# Designing a minibinder for an antibiotic biosynthesis monooxygenase family protein

The target is an antibiotic biosynthesis monooxygenase family protein from Streptosporangiaceae, possibly a single domain of it.

Target sequence: MSAGEPGVRVLVYHRAPEGEEFEEAYRRAADLLAGTEGLLRHELLHSPGHHELYLLVMDWADRDAFTGWEQALRHAHHPSPLRRYQDRSRPGGHYEIHLLVSPDGNTT

Starting binder: SMTLREILEELIRIAREIVKANGGKNNKIIYALYKAFRKIFVSLGGSPAEFWSALDDFEDELDQ

Folding the sequences together gives this model.
Amino acid sequence: MSAGEPGVRVLVYHRAPEGEEFEEAYRRAADLLAGTEGLLRHELLHSPGHHELYLLVMDWADRDAFTGWEQALRHAHHPSPLRRYQDRSRPGGHYEIHLLVSPDGNTT
Amino acid sequence: SMTLREILEELIRIAREIVKANGGKNNKIIYALYKAFRKIFVSLGGSPAEFWSALDDFEDELDQ
């Protein structure tokens, strides 16, 4: 399911002093994410000014799809290859859930 | 009154006691406990990400 507009955008913060190792881990994570129910797309961002900072951006159909995926990973005890790089020291934890706000202030 | 951070720390403390009494972290009862604690924390206005970050730190401690 990936044809619709995303309902939520999840920003997952990572810190990786060894960028080549992290980018390889992302490739493995991307393989595992392929076909995930409700995940519409994902991309990895890297800051040229802060070499160890990476941001995973995930577009989900809705919040329940994301929550279900997160809990399934934890119940299966199959952590993402990116888990060890999570920036857990951030206030509010290692990820943020954002709702999209249109210029019109309403849904399409 | 307790802050959300103090509540989270108490939930993690209780989880630690239960995991140790249960002989480890890897079973259905323990993951049901985590889900219940997350639900409590979020219902009080807490961040799901903050809960999971704290829980992941706790679980990494157990693996040490």

All structures and outcomes here come from computer predictions, and real binding may differ.

## The binder's third helix

How does the binder substitution Ala49Leu change predicted affinity? It falls sharply from that of the starting design, the initial baseline. Ala49, early in helix 3, rests against target Gly93 and Tyr95. With leucine the complex cannot be modelled reliably, suggesting too little room for a bulky side chain.

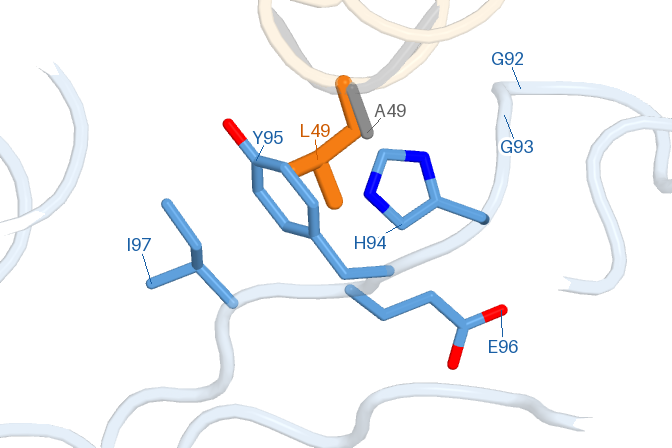
Ala49Leu overlaid on the baseline pose near target Gly93 and Tyr95, with the old side chain gray, the new one orange and target residues blue. Only one of the repeated predictions is pictured each time, with dashes for its possible hydrogen bonds; the text goes by what most predictions agree on, which may be fewer bonds.

What's the predicted binding verdict on Asp56Leu? Unfavorable: much weaker binding. Asp56, also in helix 3, forms salt bridges with target Arg74 and Arg83 and lies against Arg88. Leucine offers these arginines no polar partner, which may explain why no dependable pose emerges.

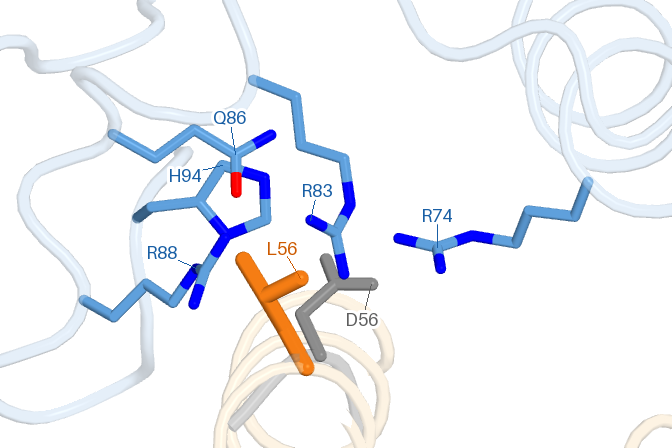
Asp56Leu overlaid on the baseline pose, with target Arg74, Arg83 and Arg88.

## The second helix and the loop before it

How is Lys35Tyr expected to bind relative to the baseline? Binding is likely to be badly impaired. Lys35, in helix 2, only grazes target Gln71, yet the tyrosine variant has no convincing placement. So slight a contact does not explain the loss.

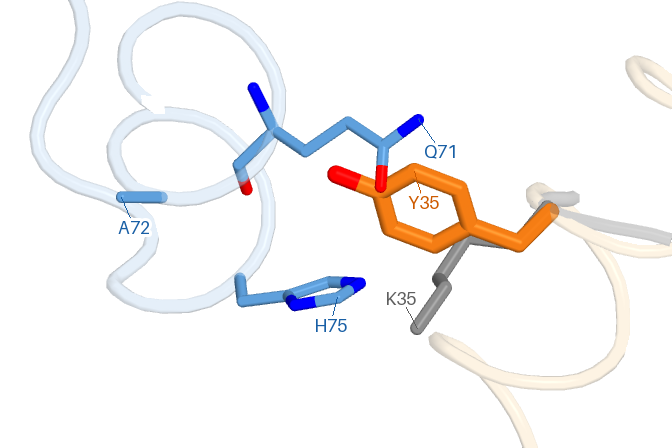
Lys35Tyr overlaid on the baseline pose, with target Gln71 and His75.

Would Asn26Met hurt the binder's grip on the target? Yes, it is predicted to weaken binding. Loop residue Asn26 leans on target His77, whereas methionine finds no lasting contact. A new salt bridge from binder Glu59 to target Arg83 apparently does not compensate.

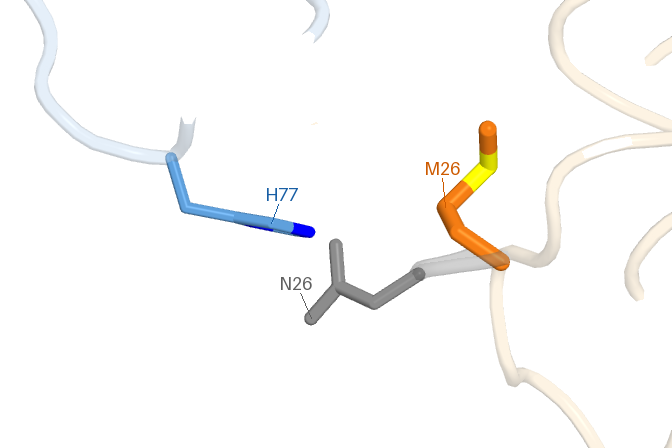
Asn26Met beside target His77.

## The two ends of the third helix

How does Pro48Asp change predicted affinity? It rises, and this variant becomes the baseline. Proline brushes target Arg63 and Tyr95, and aspartate brushes only Tyr95, so direct contacts do not explain the gain. Aspartate often suits the start of a helix, and its charge may complement nearby Arg63.

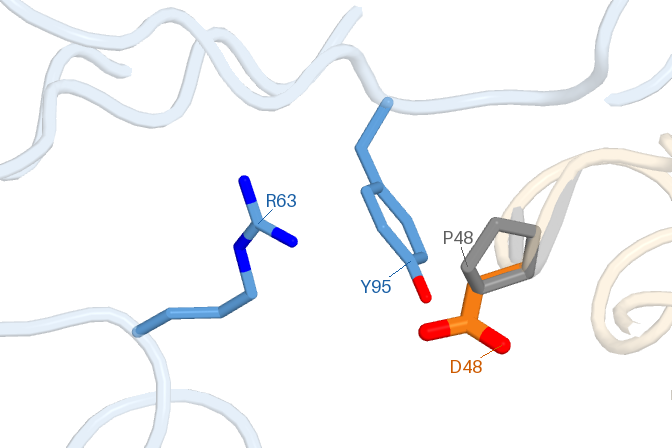
Pro48Asp with target Arg63 and Tyr95.

What's the predicted verdict on Asp60Tyr? Unfavorable: far weaker binding. Asp60, late in helix 3, forms salt bridges with target Arg83 and Arg88. The tyrosine variant cannot be placed with confidence, plausibly because a neutral ring replaces the charge holding both arginines.

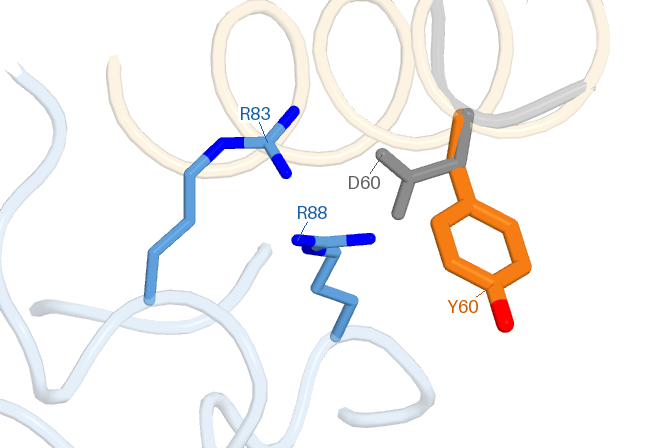
Asp60Tyr overlaid on the baseline pose, with target Arg83 and Arg88.

How should Glu59Asn compare with the baseline? Binding is likely impaired. Both side chains make only glancing contact with target Arg83. The cost may come from removing negative charge near an arginine-rich surface, or from asparagine's poorer fit in a helix.

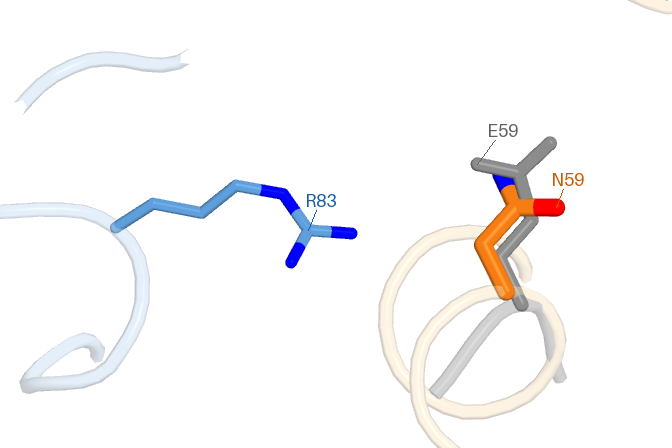
Glu59Asn beside target Arg83.

Would Ala49Gly hurt the binder's grip? No, it is predicted to improve it, and this round sets a new baseline. Glycine lightly skims the target from Gly92 to Tyr95. Binder Asp48 now forms a salt bridge with target Arg63 and binder Asn27 meets target His77, although binder Arg38 comes close to the like-charged Arg63. Removing the methyl group may let the helix settle more snugly.

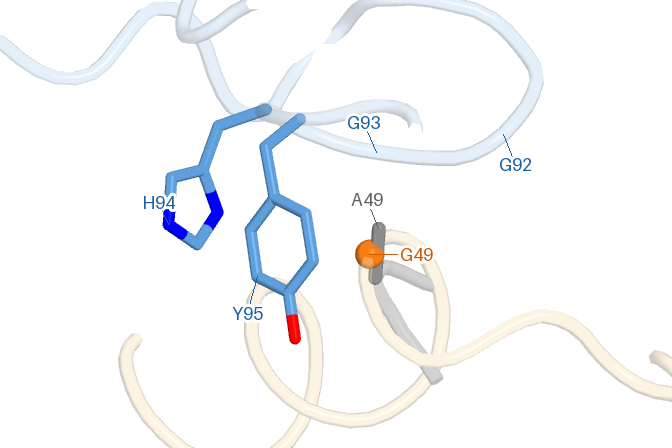
Ala49Gly with target Gly92, Gly93, His94 and Tyr95.

What does Gly49Thr do to predicted affinity? It drops steeply, and no reliable pose remains. Threonine branches right beside the backbone, probably crowding the spot where glycine skims target Gly92 to Tyr95.

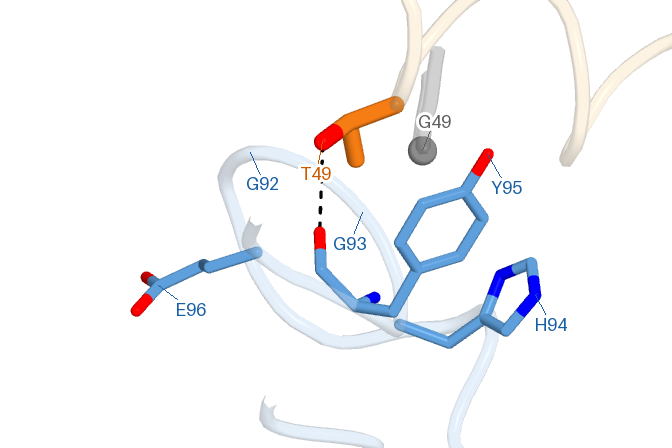
Gly49Thr with the target stretch from Gly92 to Glu96.

What's the predicted verdict on Gly49Gln? Unfavorable: much weaker binding, again without a trustworthy pose. Glutamine is polar and flexible but fares like leucine and threonine, so size appears to be what matters here.

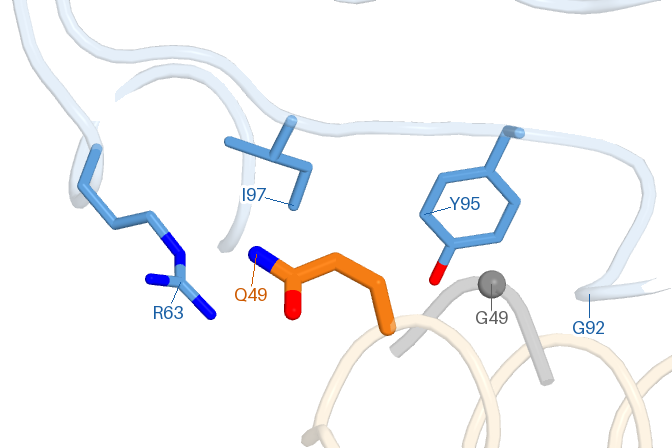
Gly49Gln with target Arg63, Gly92, Tyr95 and Ile97.

## The face of the third helix

How is Asp56Lys expected to compare with the baseline? Binding is likely to be severely impaired, and the binder's position becomes uncertain. Lysine replaces aspartate's salt bridges with a positive charge that target Arg74, Arg83 and Arg88 would presumably repel.

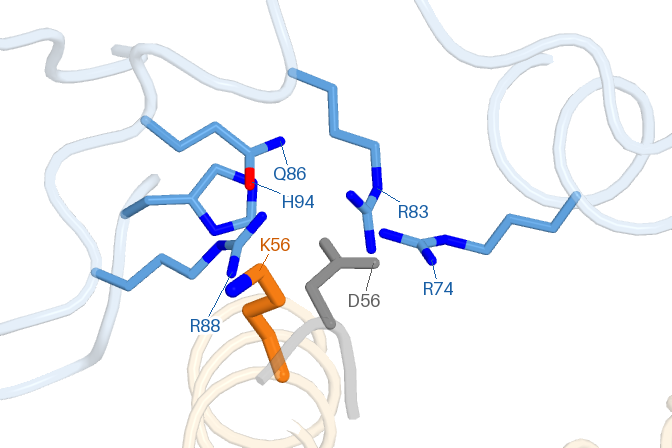
Asp56Lys overlaid on the baseline pose, with target Arg74, Arg83 and Arg88.

Would Trp52Tyr hurt the binder's grip? Yes, weaker binding is predicted. Tryptophan lies against target Glu70, Arg74 and Tyr95, while tyrosine trades Arg74 for Phe66. Binder Tyr34, Leu55 and Glu59 pick up Arg74, but binder Asn27 loses target His77 and binder Asp48 loses its packing against Tyr95. The rearranged fit seems poorer overall.

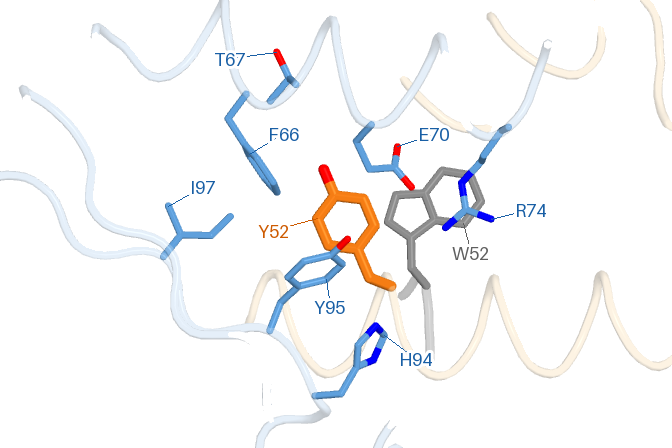
Trp52Tyr with target Phe66, Glu70, Arg74 and Tyr95.

How does Asp56Asn change predicted affinity? It holds steady, and the baseline keeps aspartate. Asparagine replaces the salt bridges with hydrogen bonds to target Arg74, Arg83 and Gln86. Binder Tyr31 gains hydrogen bonds and binder Glu59 pairs with Arg74, while binder Trp52 loses target Glu70. A short polar side chain evidently can serve here without a charge.

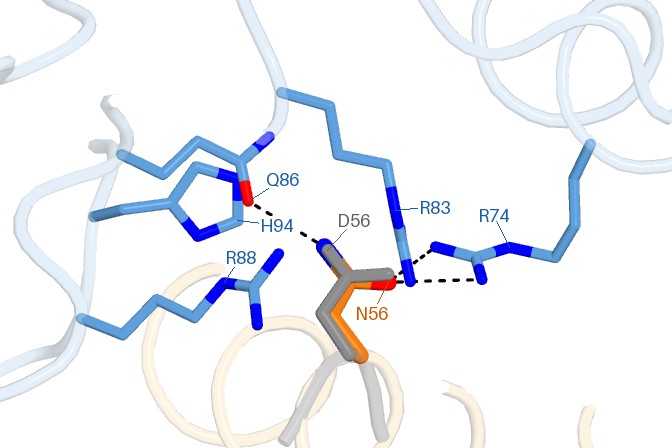
Asp56Asn with target Arg74, Arg83, Gln86 and Arg88.

What's the predicted verdict on Glu50His? Indifferent: no real change, so Glu50 stays. Both residues touch target Gly92 and make a backbone-to-backbone hydrogen bond with it, which needs no particular side chain. Binder Ser47 loses its bond to Gly92, while binder Ser53 gains contact with target Gly93.

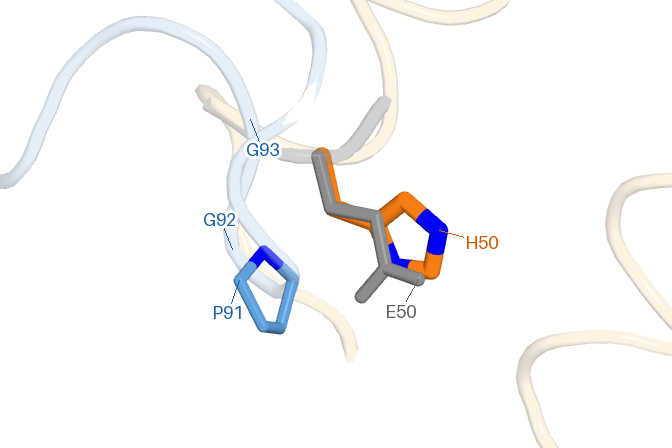
Glu50His with target Pro91, Gly92 and Gly93.

How should Asp60Asn compare with the baseline? Binding is likely to be greatly impaired. The salt bridges to target Arg83 and Arg88 give way to a hydrogen bond with Arg83 alone. Binder Asp56 also loses its backbone bond to Arg83, and contacts around target His77 shift. Since asparagine nearly matches aspartate's shape, charge appears essential at position 60.

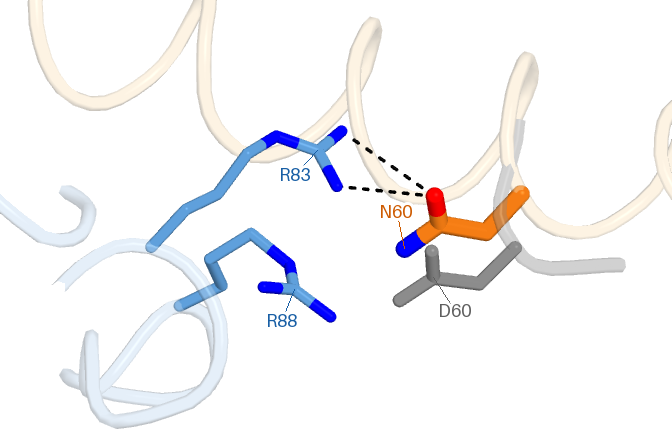
Asp60Asn with target Arg83 and Arg88.

Would Trp52Asp hurt the binder's grip? No, it is predicted to improve it, and the variant becomes the baseline. Aspartate gives up tryptophan's broad packing and sits near the like-charged target Glu70, but hydrogen-bonds to target Tyr95. Binder Tyr34 now rests against target Gln71 and Arg74, and binder Arg38 bonds to Tyr95 and no longer crowds target Arg63. Removing the large ring may let helix 2 engage more fully.

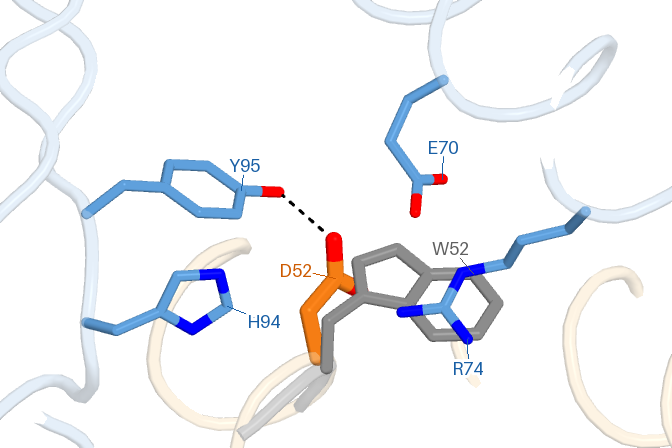
Trp52Asp with target Glu70, Arg74, His94 and Tyr95.

What does Glu50Gln do to predicted affinity? It stays about level, and the baseline is unchanged. Glutamine keeps the same contact and backbone hydrogen bond with target Gly92, again suggesting that the main chain does the work.

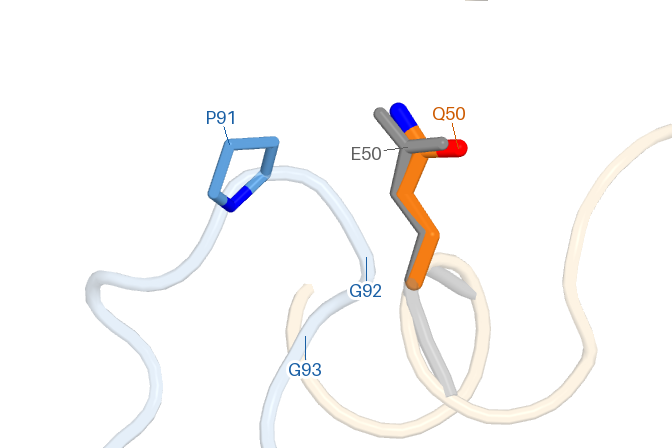
Glu50Gln with target Pro91, Gly92 and Gly93.

What's the predicted verdict on Asp56Glu? Unfavorable: weaker binding. The longer side chain forms salt bridges with target Arg74 and Arg88, but loses the salt bridge and backbone bond to Arg83 and approaches negatively charged target Glu70. With asparagine tolerated, length seems to matter more than retaining the charge.

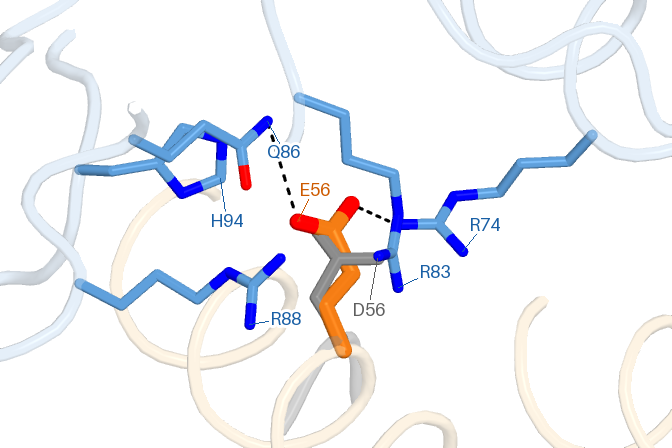
Asp56Glu with target Arg74, Arg83 and Arg88.

How is Leu55Phe expected to bind relative to the baseline? It is likely comparable, and Leu55 is retained. Either side chain only brushes target Arg74, so the ring seems to add nothing useful.

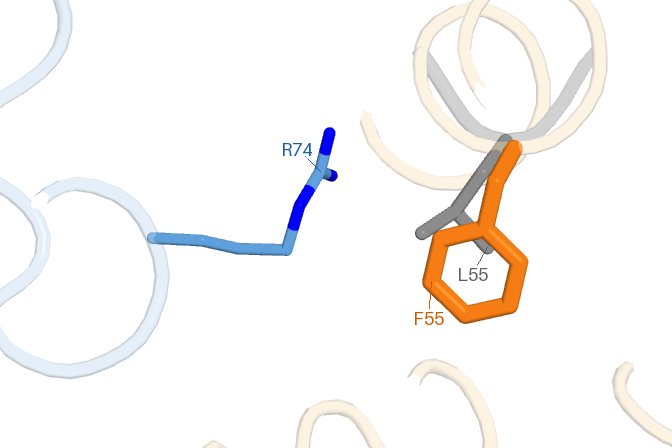
Leu55Phe beside target Arg74.

## The whole interface

The best design carries Pro48Asp + Ala49Gly + Trp52Asp. It has a confidently modelled interface and is predicted to bind far better than the starting design.

Final binder: SMTLREILEELIRIAREIVKANGGKNNKIIYALYKAFRKIFVSLGGSDGEFDSALDDFEDELDQ

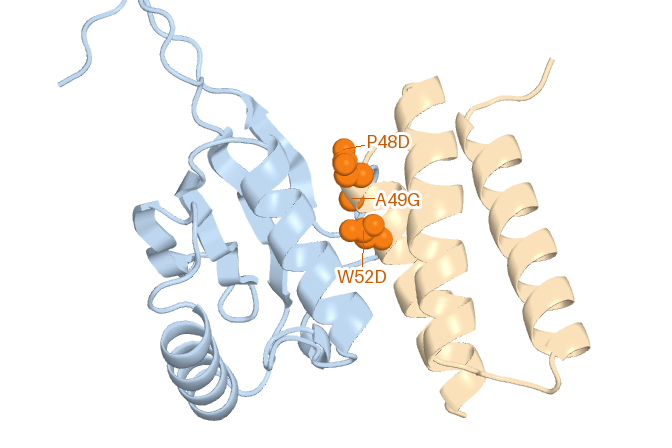
The final complex, with the target pale blue, the binder pale orange and the side chains that differ from the start as orange spheres.

The predictions favor an acidic face on helix 3, where binder Asp56, Asp57, Glu59 and Asp60 meet target Arg74, Arg83 and Arg88. Position 60 appears to need its negative charge, and position 59 prefers glutamate to asparagine. Position 56 suits a short polar residue, aspartate or asparagine, rather than a longer, hydrophobic or positive one.

Near target Gly92 to Tyr95, they favor small residues: glycine at binder position 49, aspartate at 48 to pair with target Arg63, and aspartate over an aromatic ring at 52. Binder Ser47, Ser53 and the backbone of residue 50 add hydrogen bonds here. Positions 50 and 55 tolerate the substitutions tried.

On helix 2, binder Asn27, Tyr31, Tyr34 and Arg38 complete the modelled interface, though none is tested directly. Beside them, the predictions argue against methionine at 26 and tyrosine at 35. The clearest things to avoid are bulk at 49, leucine or lysine at 56, and loss of the charge at 60.